Side-chain requirements of a minibinder against a Xanthocytophaga sigma-70 factor

The target was an RNA polymerase sigma-70 factor from Xanthocytophaga, or possibly one domain of it, from a family that directs bacterial RNA polymerase to promoters.

Target sequence: MKDEKNLIQRLKLSDRQVFHVIFDLYAKKIYYFSFDYLKSKEDAEEIVQEAFIRLWEKRETLKEEYSLSGFLFTITYRLIMDYFRKRKTISEAQKQLFHVLTDESYQTEEELLYQELEALYQQAIDQLPPRRKEIFILSRKEGLTYQEIAAQLQISPKTVEHQLSESLHFMREYFKHYTCSFVMLFLAWLCF

The starting binder was a 63-residue minibinder: MSKELVERIIEKAKEAGVSPEKLLQKGEQGIIMFYEMFGELPSDQEIEQFVDAVLEMIEEASQ

Predicted complex (target, then binder):
């Protein structure tokens, strides 16, 4: 937070050294994230290049109350959405579904999909190793903080963090073949 | 998302003529994707920044 404000201030002054620091901090994260969605090394590299070009071009208009992470995320998100819009594999039915999703008439279909995903989520939980499952349930169902879980189970908060991180990784692998937007909304709903 | 952020997102959706429920779903999608990219949860400010970007994209598509 405080360090990002200093980086933003220097970037607004066209400090190329700071730009390279920012690139080193974020480029790999943007690359791997983009690759997970695009499944193409070349296209993911293009996303990284475009994101940082836009950061440099817009550097003077950056608002200091915005984080660099937030700004790069929104740029990267927009570039990925543009990628899928431009691909010929997006059907007219998918375009129509997007417009209809802003309509209340789809709430019943979303409830049915949600129920199916909830069942799959429970199946995924049941596949977690017993200790990891216990920690996940304490965090998710009982709402305990890392420190509260650590105290209850007499382990370190770092161990709790590691176990919860492994659970999230497992959940992403378990669901990776479903459509991105709805499954990701479901995981945010369940994991945060 | 804090309760205050949820209320602000609902107000933004009503002002933009967009379903509040669908805009909240987009905000939650943003939380997941941000976590996937950075390995940390976004702040309320970062979520709201994303929601504003989504609203801008919707307005652009309507023109």

The site was largely helical. Its aromatic core, Phe33, Phe73 and Tyr77, was bordered by Tyr26, Arg78 and the stretch from Glu65 to Gly70, and the binder lay against it with its second and third helices. All complexes were modelled, and all binding outcomes were predicted from them, not measured. Each mutant was built on, and compared with, the best design so far, termed the baseline.

Predicted affinity after Gln29His, Glu46Leu and Phe50Leu stood far below that of the baseline, and no reliable pose emerged. Gln29, in helix 2, had made no persistent contact. In helix 3, Glu46 had hydrogen-bonded to target Ser67, and Phe50 had rested on target Phe73, Thr74 and Tyr77. Leucine offers neither that hydrogen bond nor an aromatic face, so either loss may have mattered.

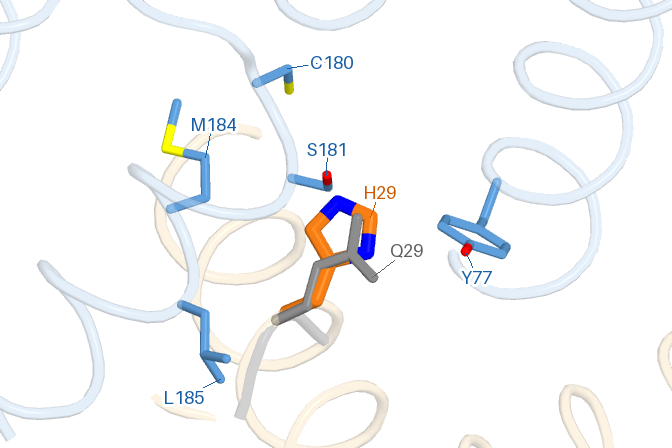
Gln29His overlaid on the earlier pose near target Tyr77, Met184 and Leu185, with the old side chain gray, the new one orange and target residues blue. The close-ups each come from a single predicted structure, whose polar contacts are dashed; the text counts only contacts that most of the models share.

Phe50Tyr alone made predicted binding weaker and again left the binder's placement uncertain. As only a hydroxyl had been added, the space among target Phe73, Thr74 and Tyr77 probably had little room for it, or no partner to compensate for its burial.

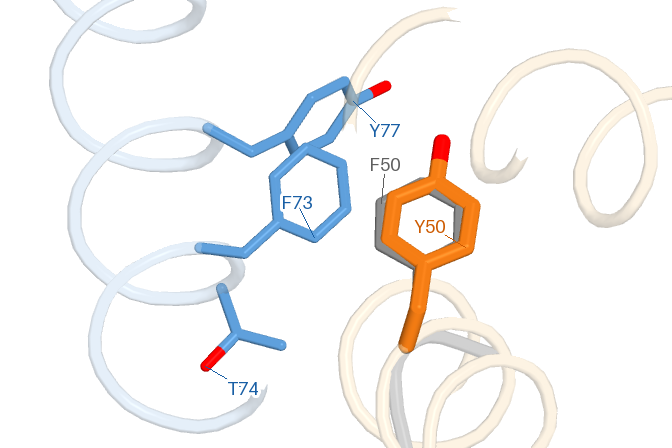
Phe50Tyr overlaid on the earlier pose beside target Phe73, Thr74 and Tyr77.

With Glu40Arg, the model suggested, binding would be greatly improved. In the loop between helices 2 and 3, Glu40 had lacked a lasting partner, whereas arginine just reached target Ser67 and Ser69. Elsewhere, binder Lys26 gained a hydrogen bond to the backbone of target Leu101. These modest contacts hardly explained so large a gain, and the charge reversal may have contributed. Arg40 entered the baseline.

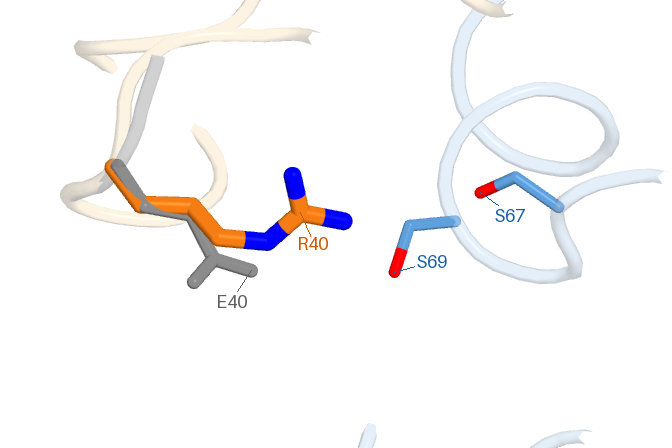
Glu40Arg beside target Ser67 and Ser69, with the old binder overlaid on the new pose.

The computed grip of the Met33Leu and Gln49Met mutant tightened. Leu33, in helix 2, kept methionine's contacts with target Phe33, Phe73, Tyr77 and Leu101. In helix 3, Gln49 had touched only target Gly70, whereas Met49 also reached Tyr66 and Phe71, rings that should suit a flexible nonpolar chain. The pose shifted, and binder Gln45 gained a hydrogen bond to the backbone of target Ser67. Both mutations were kept, their separate contributions unresolved.

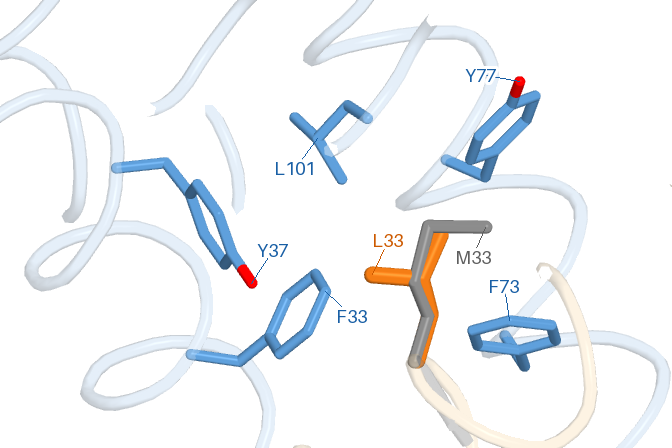
Met33Leu among target Phe33, Tyr37, Phe73, Tyr77 and Leu101, with the old binder overlaid on the new pose.

Ile31Met was evaluated next, and the prediction was neutral. Although the pose moved, neither side chain at this helix 2 position engaged the target consistently, and isoleucine was retained.

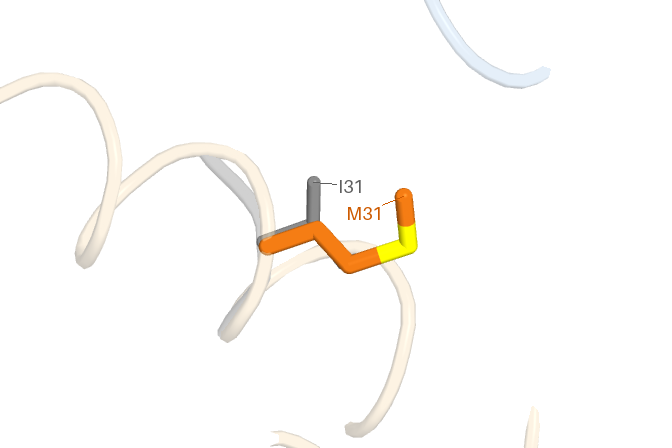
Ile31Met, with the old binder overlaid on the new pose and no target residue close enough to draw.

Modelled affinity after Lys22Thr, Leu41Met and Glu60Tyr fell below that of the baseline. Binder position 22 grazed target Glu104 before and after, and loop position 41 stayed unengaged. The clear loss was in helix 3, where Glu60 had formed a salt bridge with target Arg78 and uncharged tyrosine found no partner. This was the likeliest cause, though it was not isolated.

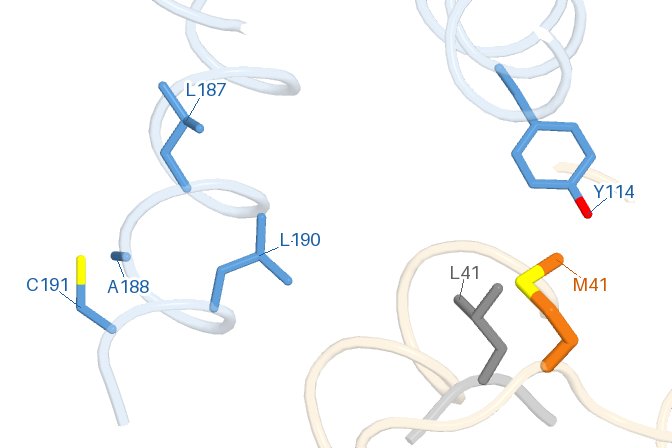
Leu41Met with target Tyr114, Leu187, Ala188, Leu190 and Cys191.

Ser2Tyr with Lys26Ser made no appreciable difference to predicted binding, and the pair was set aside. Binder position 2 remained free, while serine gave up the lysine's glancing contacts with target Tyr77, Leu101, Thr102 and Glu104. Binder Leu33 also left target Leu101 as the pose shifted, suggesting that this patch contributed little.

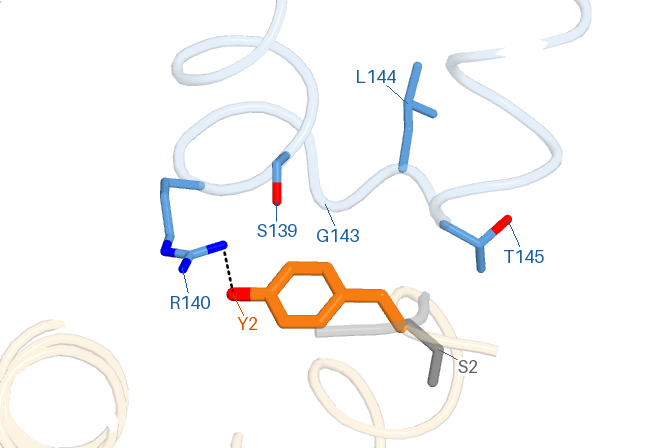
Ser2Tyr near target Ser139, Arg140 and Gly143, with the old binder overlaid on the new pose.

Were Met1Trp, Leu33Tyr and Leu41Phe introduced, binding would be expected to suffer severely. Binder positions 1 and 41 had no stable contacts in either form. Tyr33 stayed against the target's aromatic core, exchanging Leu101 for Tyr37 in a shifted pose. A bulky, hydroxyl-bearing ring may have fitted less well than leucine, but the contacts did not account for the size of the decline.

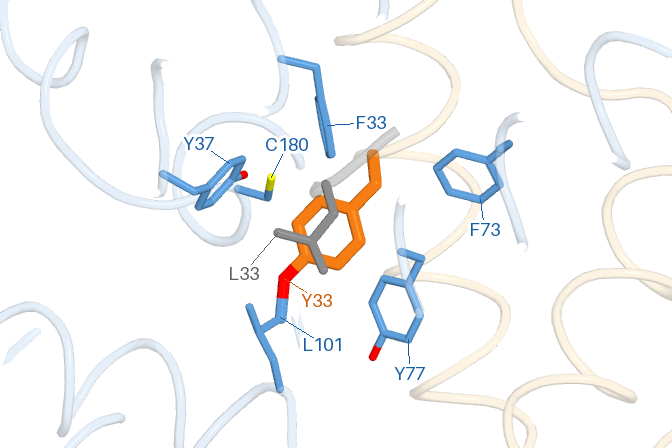
Leu33Tyr among target Phe33, Tyr37, Phe73, Tyr77 and Leu101.

The predicted grip of the Phe38Tyr and Glu46Gln mutant loosened sharply, and its pose could not be established. Phe38, in helix 2, had lain against target Tyr26, Lys29 and Ser69, where a hydroxyl might have caused crowding. Glutamine can still hydrogen-bond, but lacks the charge that probably strengthened the bond from Glu46 to target Ser67. Either mutation could have been responsible.

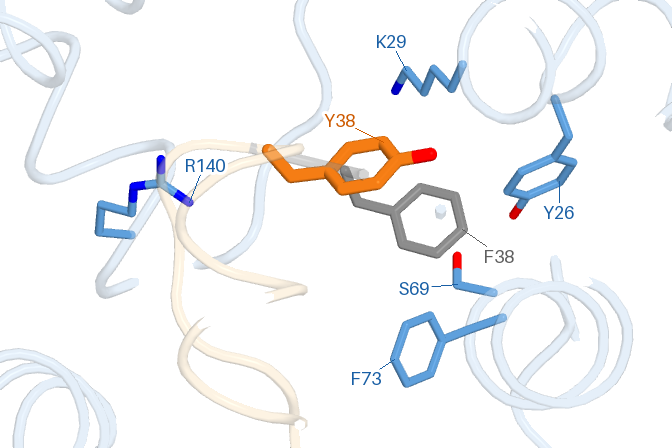
Phe38Tyr overlaid on the earlier pose beside target Tyr26, Lys29, Ser69 and Phe73.

For Glu21Lys, Gln25Asp and Glu60Arg, the computed verdict was strongly unfavorable, with no dependable pose. In helix 2, Glu21 had been unpaired and Gln25 had hydrogen-bonded to target Gln107. Arginine at binder position 60 replaced the salt-bridge partner of target Arg78 with a like charge, a plausible source of repulsion.

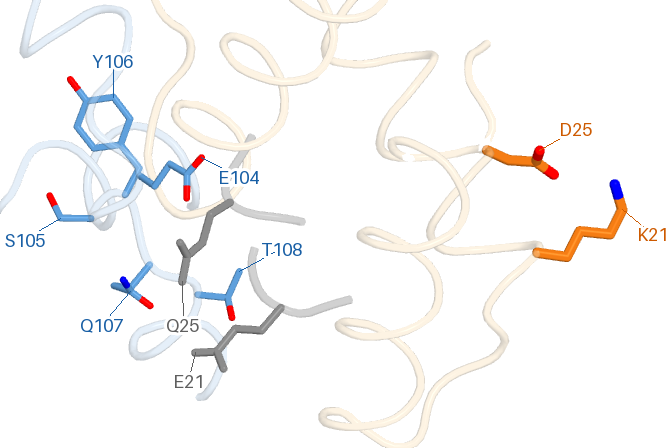
Gln25Asp and Glu21Lys overlaid on the earlier pose near target Glu104 to Thr108.

Predicted affinity after Gln25Val, Ile31Tyr and Tyr35Gln, all in helix 2, stood about level with the baseline, which was retained. Val25 lost the bond to target Gln107 and only brushed Ala188. At two previously idle binder positions, Tyr31 met target Leu168 and Gln35 hydrogen-bonded to target Ser165. The shifted pose also paired binder Glu36 with target Arg172, yet these additions brought no net benefit.

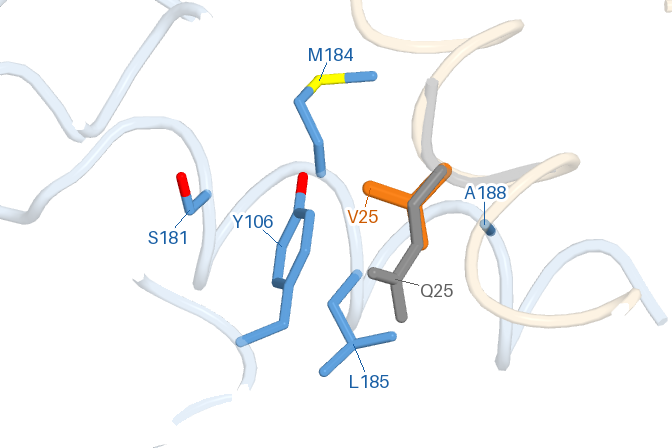
Gln25Val near target Met184, Leu185 and Ala188, with the old binder overlaid on the new pose.

Leu33Met with Arg40Glu, which restored two starting residues, made modelled binding weaker. Binder Met33 still met the aromatic core but not target Leu101. Arg40 had by now formed a hydrogen bond with target Ser69, which glutamate did not maintain. The result agreed with the earlier gain from arginine alone, although position 33 may have shared in it.

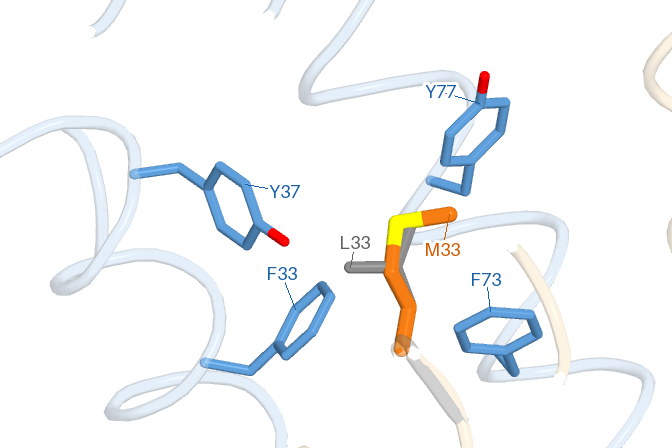
Leu33Met among target Phe33, Tyr37, Phe73 and Tyr77, with the old binder overlaid on the new pose.

If Gln25Glu and Met49Gln were made, binding was predicted to be compromised. Binder Glu25 lost the bond to target Gln107, and Gln49 withdrew from target Tyr66 and Phe71, keeping only Gly70. Binder Gln45 also released the backbone of target Ser67. This reversed the contacts gained when Met49 arrived, supporting a role for methionine without excluding a penalty from the new charge.

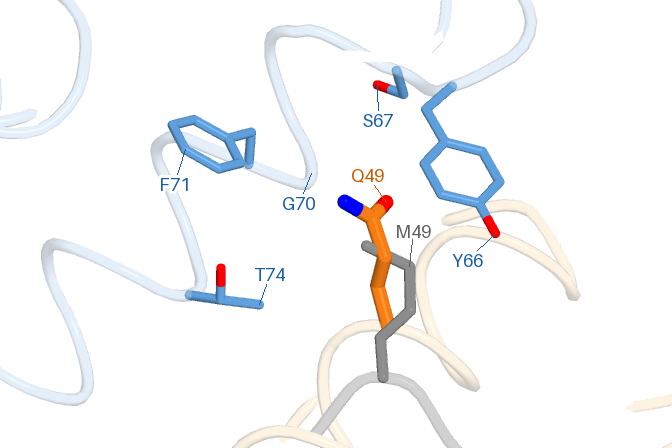
Met49Gln beside target Tyr66, Ser67, Gly70, Phe71 and Thr74.

The Leu33Tyr and Gln45Tyr mutant had a looser computed grip. Binder Tyr33 again traded target Leu101 for Tyr37. In helix 3, Tyr45 still touched target Tyr66 but forfeited the glutamine's hydrogen bonds to the backbone of Glu65 and Ser67, and binder Met49 slipped off Tyr66. An amide probably suited that exposed backbone better than a ring.

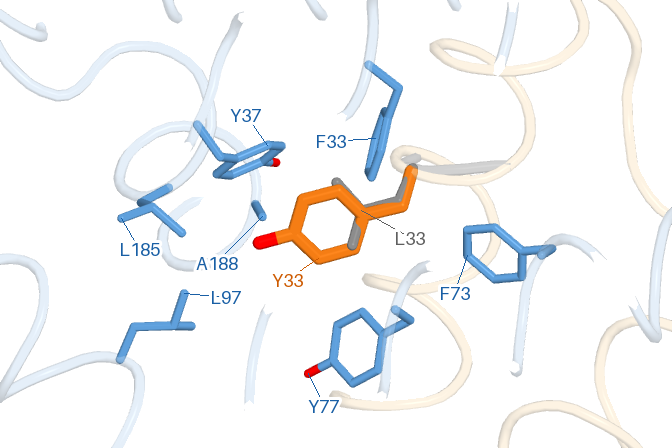
Leu33Tyr near target Phe33, Tyr37, Phe73 and Tyr77, with the old binder overlaid on the new pose.

Gln25Asn was assessed alone, and its predicted effect was neutral, so the baseline stood. The shorter amide no longer reached target Gln107, implying that this bond was dispensable. The declines with Asp25 and Glu25 therefore more likely arose from their charge or the accompanying mutations.

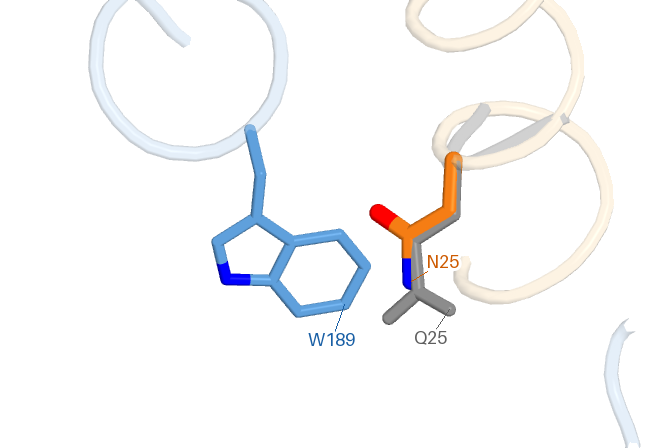
Gln25Asn near target Trp189, with the old binder overlaid on the new pose.

Predicted affinity after Lys26Ser, Phe38Met and Ala53Leu rose above that of the baseline, and all three were adopted. Binder Ser26 only skimmed target Leu187 and Cys191, while Met38 kept target Tyr26 and Ser69 but released Lys29. In helix 3, Ala53 had touched target Thr74 and made a backbone hydrogen bond to Arg78. Leucine lacked that bond but lay against Thr74, Tyr77 and Arg78, plausibly filling space that alanine had left empty. The shifted pose also brought binder Glu28, Gln29 and Ile31 against target Arg140, Leu187 and Leu168, respectively, so no single mutation could be credited.

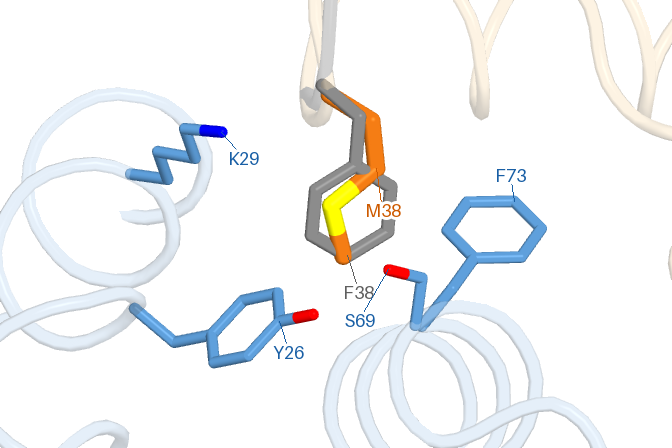
Phe38Met beside target Tyr26, Lys29, Ser69 and Phe73, with the old binder overlaid on the new pose.

This mutant was the best overall, with a confidently modelled interface and far stronger predicted binding than the starting design. It carried Lys26Ser, Met33Leu, Phe38Met, Glu40Arg, Gln49Met and Ala53Leu.

Final sequence: MSKELVERIIEKAKEAGVSPEKLLQSGEQGIILFYEMMGRLPSDQEIEMFVDLVLEMIEEASQ

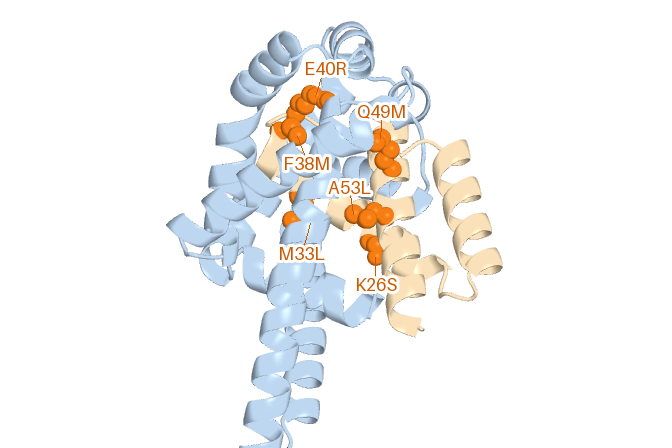
The final complex, with the target pale blue, the binder pale orange and side chains differing from the start as orange spheres.

Taken together, the predictions favored a nonpolar binder face over target Phe33, Phe73 and Tyr77, formed by Leu33, Phe34, Met37 and Phe50, although positions 34 and 37 were never varied. They favored extending that face with Met49 toward target Gly70 and Phe71, and with Leu53 and Met38 on either side, each supported only in combination. At the rim, they favored binder Arg40 beside target Ser69, the clearest single gain, along with Gln45 and Glu46 bonding to the target's Glu65 to Ser67 loop and an acidic residue at position 60 facing target Arg78. Binder positions 25 and 31 tolerated conservative changes. The models argued against tyrosine at binder position 50 and, less directly, against tyrosine at 33, 38 or 45, glutamate at 40, and loss of the negative charge at 46 or 60.